# Antibody changes at the surface of a FeoA family protein

An asparagine in a loop of the target, a FeoA family protein from Eubacteriales, lay within reach of both chains of the starting antibody Fv. Nearby were leucines, aspartates and arginines, a mix of oily and charged chemistry.

Target: MLILKTLTDIPVKNTATVEDLLFNGNLRERMLALGVTRGASIKVVRKGPKGNLTIYNIRGTKIALRSEESNLIIVSDN

Starting Fv: VH: QVQLVQSGAEVKKPGSSVKVSCKASGGTFSNVTISWVRQAPGQGLEWMGGILPTVGRTNYAQKFQGRVTITADESTSTAYMELSSLRSEDTAVYYCARHHLLRGLRKSDNPDDRNIWGQGTTVTVSS VL: QSALTQPASVSASPGQSITISCTGTSSDIGGDLPVSWYQQHPGKAPKLLIFDDSKRLSGVSHRFSGSKSGNTASLTISGLQAEDEADYYCSSLLGPYKWVFGTGTKVTVL

All structures and outcomes here were computed by a prediction model, not measured, and real binding may differ.

Binder residues carry HC (heavy chain) or LC (light chain), and unprefixed residues belong to the target. Numbering is sequential along each chain. Each candidate was made from and compared with the baseline, the best design so far.

## Phenylalanine in place of HC Leu105

This CDR-H3 leucine had no stable target contact. The change raised predicted affinity and entered the baseline.

The ring had no stable contact either, but LC Asp32 gained a hydrogen bond to the Leu27 backbone, LC Asp52 bonded to Asn24, and LC Pro34 met Leu22. The benefit may have been indirect.

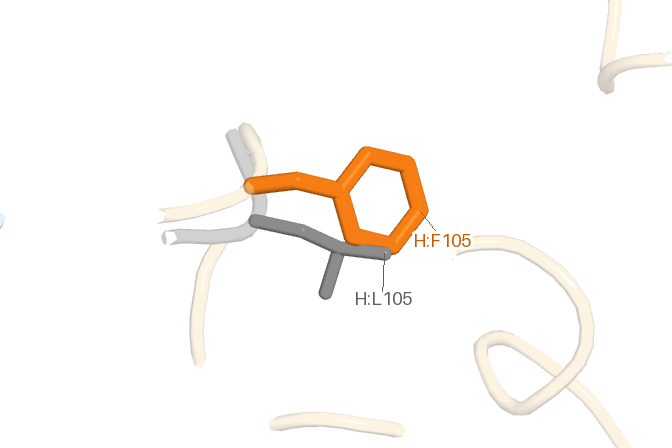
Phenylalanine in place of HC Leu105, old side chain gray and new orange, with no target residue (blue in other close-ups) near enough to draw. Throughout, dashed lines are the polar contacts of just the one model drawn; a bond that most other predictions lack is treated as absent in the text.

## Glutamine in place of HC Arg57, isoleucine in place of HC Arg103

HC Arg57, in CDR-H2, formed a salt bridge with Asp9 and hydrogen bonds with Thr6 and Asn71. HC Arg103, in CDR-H3, touched Leu22 and bonded to Asp20 through its backbone. For predicted binding, the pair was severely detrimental.

No reliable pose emerged. Losing the salt bridge was a plausible contributor.

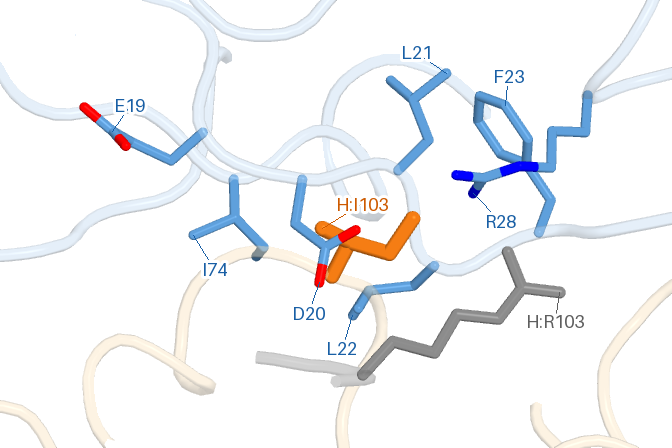
Isoleucine in place of HC Arg103, overlaid on the baseline pose near Asp20, Leu22 and Arg28.

## Serine in place of LC Asp32, histidine in place of LC Leu94

LC Asp32, in CDR-L1, lay along Asn24 through Leu27, while LC Leu94, in CDR-L3, had no lasting contact. The changes appeared to leave predicted binding about the same and were not kept.

Serine preserved the backbone hydrogen bonds, suggesting that charge was unnecessary here. Histidine only grazed Leu72.

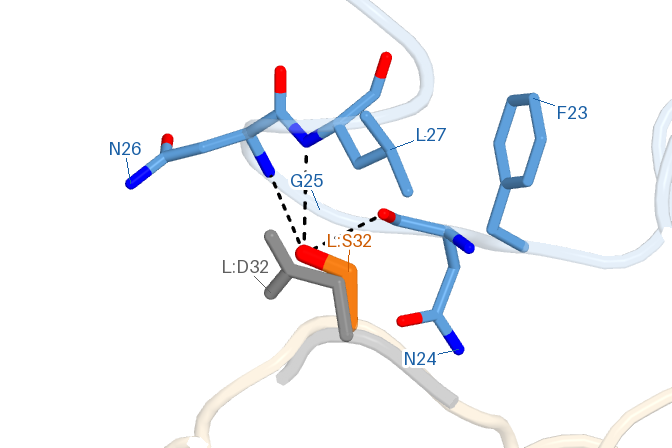
Serine in place of LC Asp32, beside Asn24, Asn26 and Leu27.

## Phenylalanine in place of LC Asp32, threonine in place of LC Asp52

LC Asp32 bonded to the backbone of Asn26 and Leu27, and LC Asp52, in CDR-L2, to Asn24. This candidate was predicted to bind worse.

Phenylalanine rested against Phe23, Leu27, Glu69 and Leu72, while threonine scarcely reached Asn24. The new packing probably could not repay the lost hydrogen bonds.

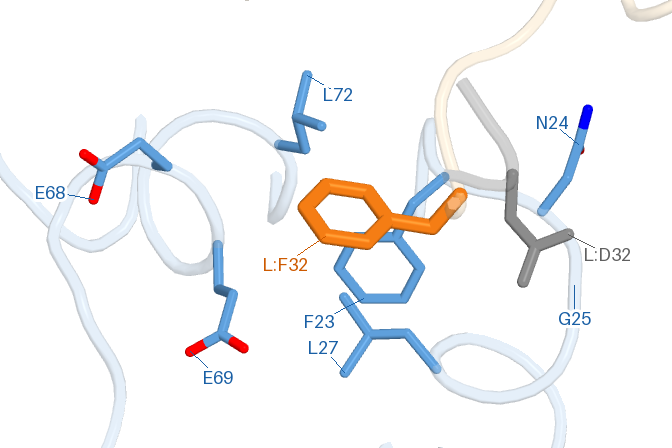
Phenylalanine in place of LC Asp32, near Phe23, Leu27, Glu69 and Leu72.

## Lysine in place of HC Arg106, isoleucine in place of LC Leu93

HC Arg106, in CDR-H3, lacked a consistent partner, and LC Leu93, in CDR-L3, touched Leu22. Together the changes lowered predicted affinity.

Neither replacement held a contact. Isoleucine branches closer to the backbone than leucine, which may have spoiled the fit against Leu22.

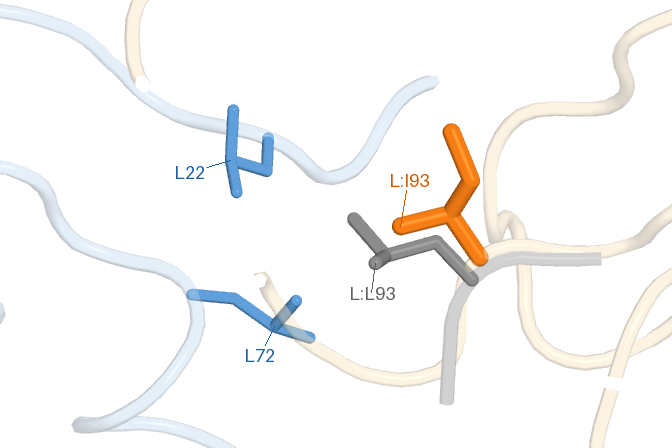
Isoleucine in place of LC Leu93, with Leu22 and Leu72.

## Phenylalanine in place of HC Arg106 and LC Tyr97, serine in place of LC Asp32

Of these, only LC Asp32 steadily engaged the target, along Asn24 through Leu27. For predicted binding, the combination was beneficial, and all three changes joined the baseline.

HC Phe106 settled against Arg38, LC Ser32 retained the backbone bonds, and LC Phe97, in CDR-L3, found no regular partner. An aromatic ring plausibly suited Arg38 better than another positive charge, though no change was tested alone.

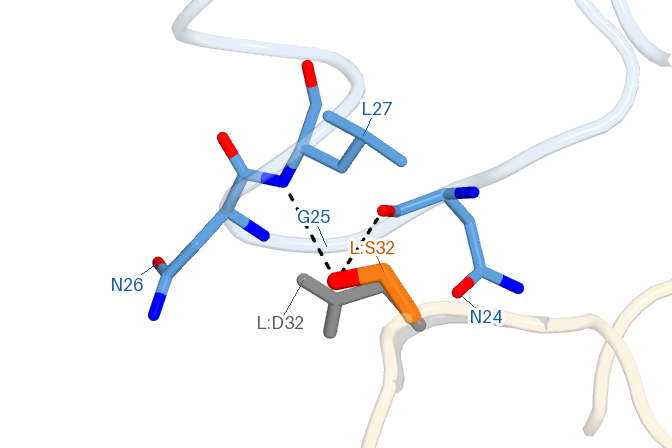
Serine in place of LC Asp32, alongside Asn24 through Leu27.

## Arginine in place of HC Val55 and HC Phe105

HC Val55, in CDR-H2, touched Lys5 and Asp9, and HC Phe105 now lay against Asp20 and Arg28. The changes appeared to impair modelled binding severely.

The arginines sat near Lys5 and Arg28 respectively, so both probably met charge repulsion.

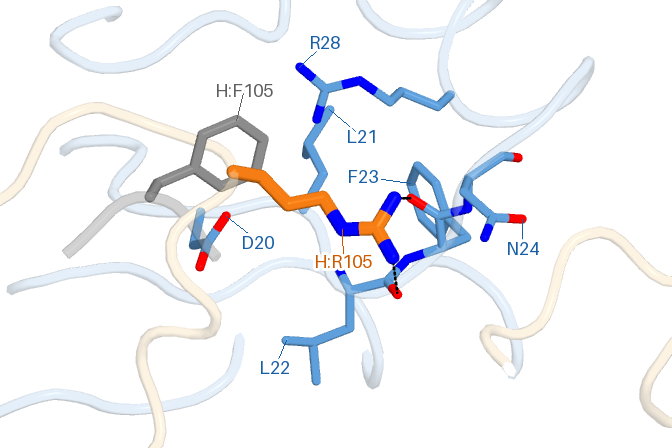
Arginine in place of HC Phe105, near Asp20 and Arg28.

## Lysine in place of HC Val55, tyrosine in place of HC Phe105, isoleucine in place of LC Pro96

The valine touched Lys5 and Asp9, the phenylalanine Asp20 and Arg28, and the CDR-L3 proline Thr6 and Asn71. This candidate was expected to bind far worse.

Its placement was too uncertain to read contacts. Positive charge near Lys5 and the loss of proline's rigidity were possible causes.

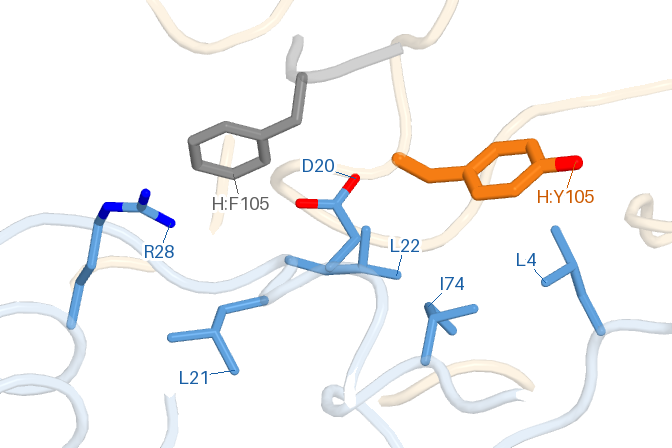
Tyrosine in place of HC Phe105, overlaid on the baseline pose near Asp20 and Arg28.

## Tyrosine in place of HC Arg57

The arginine linked Asp9, Thr6 and Asn71. Replacing it sharply lowered predicted affinity.

No dependable pose remained. Tyrosine cannot form a salt bridge, and this isolated change suggested that arginine's charge and reach anchored the complex.

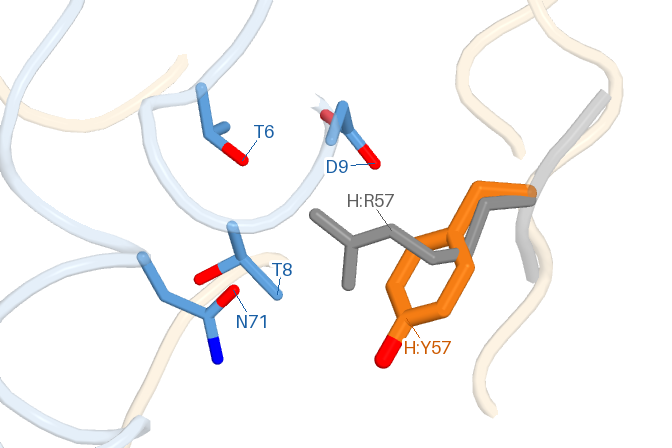
Tyrosine in place of HC Arg57, overlaid on the baseline pose near Thr6, Asp9 and Asn71.

## Glutamate in place of LC Asp53

This CDR-L2 aspartate hydrogen-bonded to Asn24. For predicted binding, the change was detrimental.

Glutamate kept that bond, but LC Asp52 and the framework residue LC Lys68 lost theirs to Asn24. One extra methylene apparently disturbed the shared network.

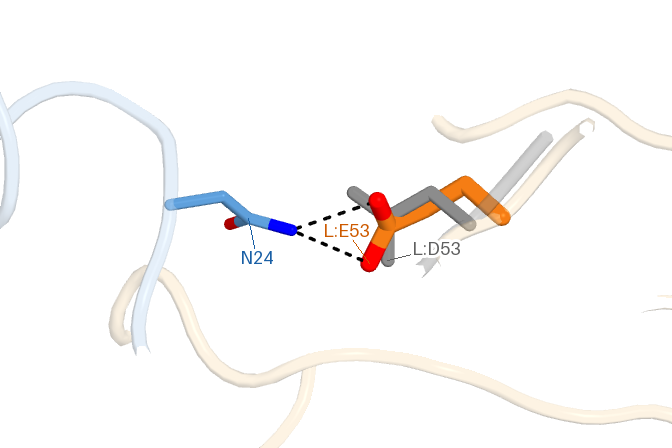
Glutamate in place of LC Asp53, beside Asn24.

## Alanine in place of HC Asn31, tyrosine in place of LC Ser32, serine in place of LC Asp53

HC Asn31, in CDR-H1, bonded to the backbone of Leu2 and Leu4, and both LC residues bonded to Asn24. The changes appeared to impair computed binding greatly.

The pose shifted, and no replacement held a contact. Removing hydrogen bonds from both chains probably unseated the binder.

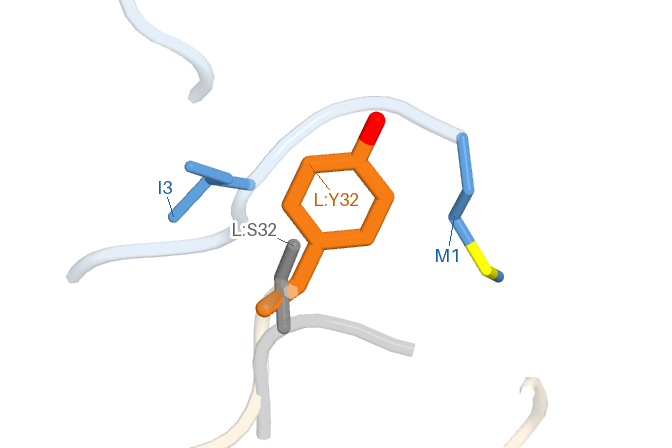
Tyrosine in place of LC Ser32, with Met1, Ile3 and the old binder overlaid on the new pose.

## Arginine in place of HC Leu101

This CDR-H3 leucine nestled against Leu4 and Ile74. The candidate was predicted to bind far worse.

Arginine engaged neither, and HC Arg103 and LC Pro34 lost Leu22. The oily patch likely could not accommodate a long, charged side chain.

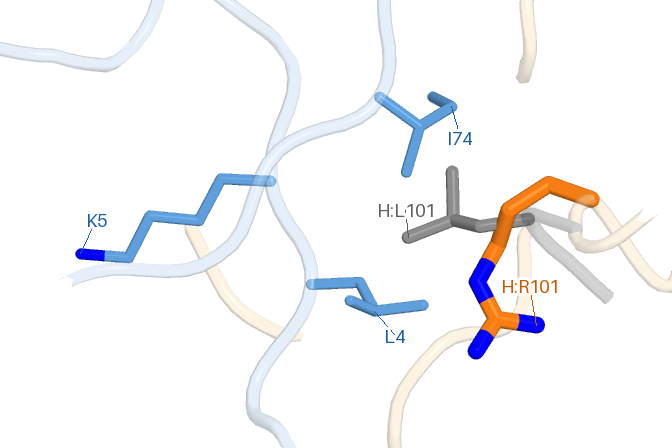
Arginine in place of HC Leu101, near Leu4, Lys5 and Ile74.

## Glycine in place of HC Asn31, asparagine in place of HC Leu52, phenylalanine in place of HC Leu102

HC Asn31 bonded to Leu2 and Leu4, HC Leu52 (CDR-H2) touched Lys5, and HC Leu102 (CDR-H3) touched Leu4 and Asp20. The changes lowered predicted affinity steeply.

Among the replacements, only phenylalanine held a contact, with Ile74. A loosened grip on the target's N-terminal stretch was a likely cause.

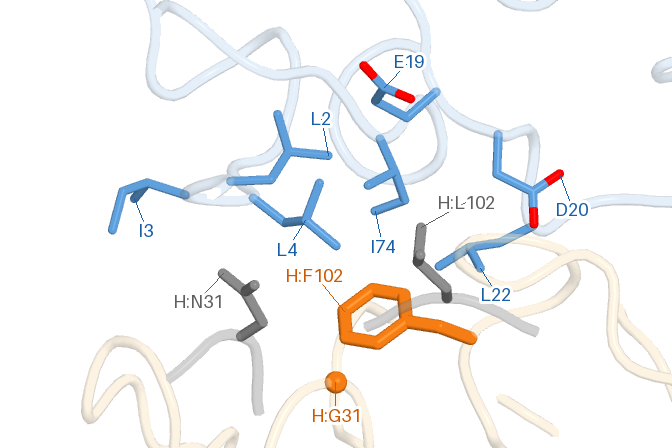
Phenylalanine in place of HC Leu102 and glycine in place of HC Asn31, with Leu2, Leu4, Asp20 and Ile74.

## Glutamate in place of HC Thr54, leucine in place of HC Phe105

HC Thr54, in CDR-H2, brushed Ile3 and Leu4, while HC Phe105 touched Asp20 and Arg28. For predicted binding, the pair was roughly neutral and was not kept.

Glutamate leaned on Ile3. Leucine retained both of the ring's partners and added a backbone bond to Asp20, suggesting that the ring was dispensable here.

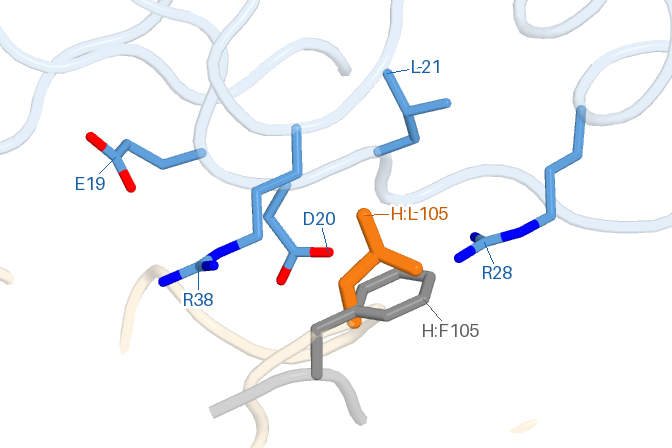
Leucine in place of HC Phe105, near Asp20 and Arg28.

## Tyrosine in place of LC Asp53, isoleucine in place of LC Leu93

The aspartate bonded to Asn24, and the leucine touched Leu22 and Leu72. The changes appeared to impair predicted binding.

Tyrosine merely skimmed Asn24, LC Lys68 lost its bond there, and isoleucine held neither leucine. Either the polar or the packing losses could have been responsible.

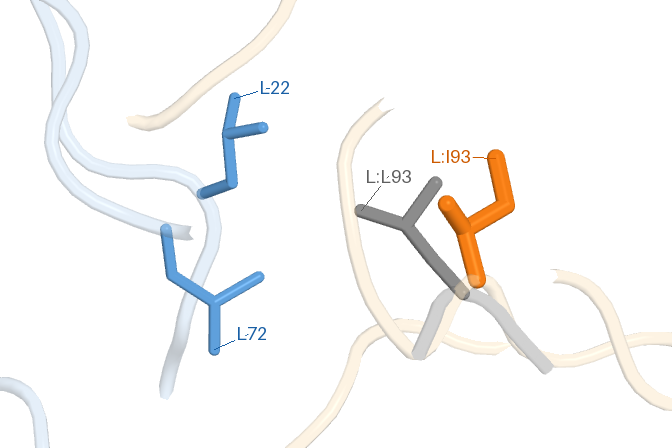
Isoleucine in place of LC Leu93, with Leu22 and Leu72.

## Isoleucine in place of HC Ser30, leucine in place of HC Phe105

HC Ser30, in CDR-H1, just reached Met1, and HC Phe105 touched Asp20 and Arg28. This candidate was predicted to bind better and became the baseline.

Isoleucine packed against Met1, while the leucine's backbone bonded to Asp20 and Leu21. Because the earlier pair containing this leucine was neutral, the hydrophobic Met1 contact may have helped, though it was never isolated.

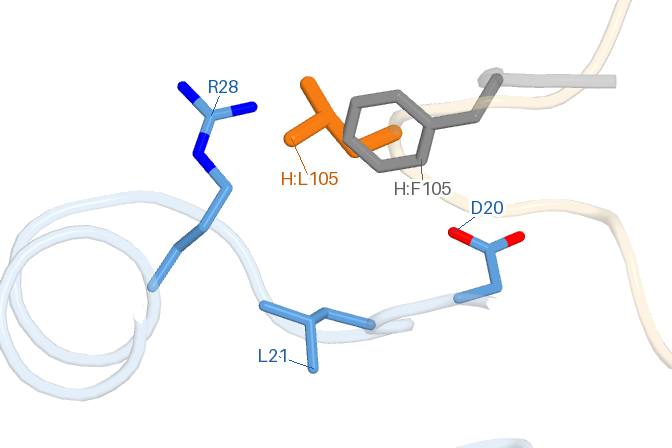
Leucine in place of HC Phe105, with Asp20, Leu21, Arg28 and the old binder overlaid on the new pose.

## Aspartate in place of HC His99, phenylalanine in place of HC Leu105

HC His99, in CDR-H3, had no persistent contact, while HC Leu105 engaged Asp20, Leu21 and Arg28. The changes left predicted affinity about level, and the baseline stood.

Aspartate found no partner. Phenylalanine kept Asp20 and Arg28 without the Leu21 bond, again suggesting that either hydrophobic residue could serve.

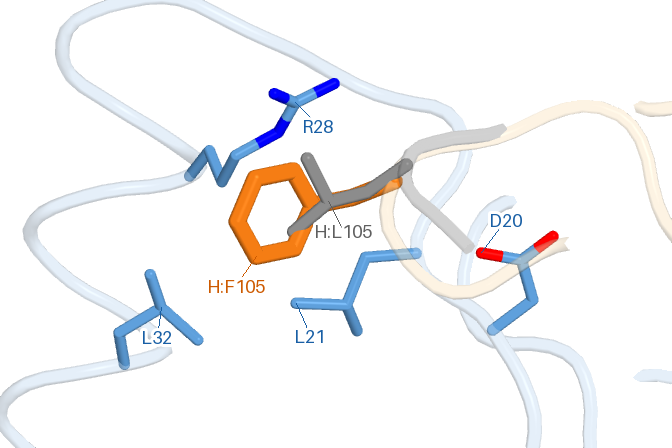
Phenylalanine in place of HC Leu105, near Asp20, Leu21 and Arg28.

## Glutamine in place of HC Arg57, leucine in place of LC Ser32, valine in place of LC Leu93

The arginine held Asp9, Thr6 and Asn71, the serine Asn24 through Leu27, and LC Leu93 both Leu22 and Leu72. For predicted binding, the combination was highly detrimental.

No trustworthy pose was available to explain it, but every candidate lacking HC Arg57 had fared similarly.

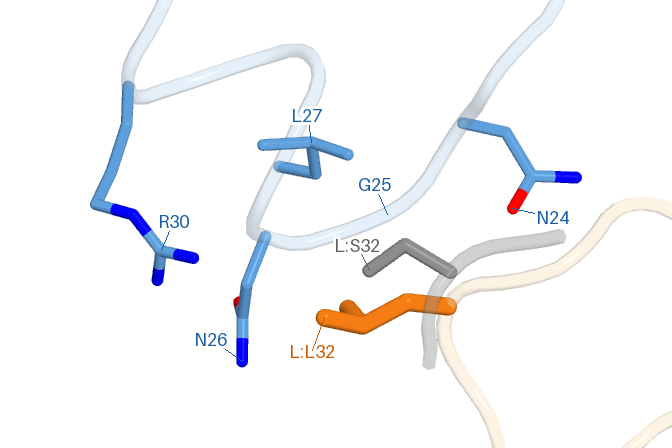
Leucine in place of LC Ser32, overlaid on the baseline pose near Asn24 through Leu27.

## The resulting design and the target's preferences

The best design carried isoleucine in place of HC Ser30, phenylalanine in place of HC Arg106 and LC Tyr97, and serine in place of LC Asp32, with HC Leu105 restored. It was predicted to bind far better than the start, with a confidently modelled interface.

Final Fv: VH: QVQLVQSGAEVKKPGSSVKVSCKASGGTFINVTISWVRQAPGQGLEWMGGILPTVGRTNYAQKFQGRVTITADESTSTAYMELSSLRSEDTAVYYCARHHLLRGLFKSDNPDDRNIWGQGTTVTVSS VL: QSALTQPASVSASPGQSITISCTGTSSDIGGSLPVSWYQQHPGKAPKLLIFDDSKRLSGVSHRFSGSKSGNTASLTISGLQAEDEADYYCSSLLGPFKWVFGTGTKVTVL

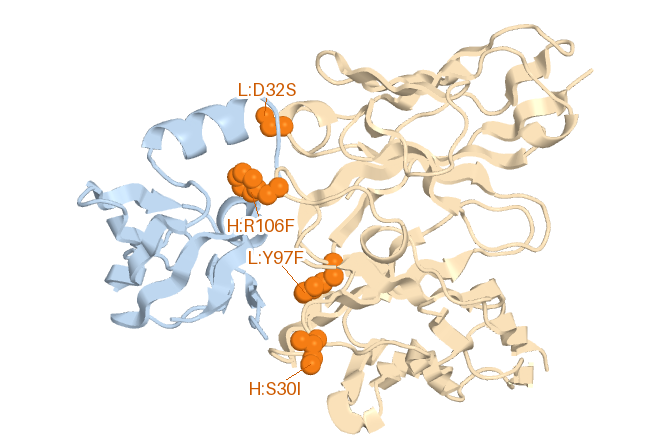
The final complex, target pale blue and binder pale orange, with side chains that differ from the start as orange spheres.

The predictions favored arginine at HC 57 against Asp9, leucine at HC 101 against Leu4 and Ile74, and a short aspartate at LC 53 in the network around Asn24. Single changes supported each.

Combined changes suggested, less firmly, a small hydrogen-bonding residue at LC 32, aspartate at LC 52, asparagine at HC 31 and leucine at LC 93. They also favored hydrophobic side chains at HC 30, 55, 102 and 105, and an aromatic ring at HC 106 facing Arg38.

The predictions disfavored candidates that added positive charge near Lys5 or Arg28, put charge on the oily patch, placed a beta-branched residue at LC 93, or brought bulkier side chains to the Asn24 loop.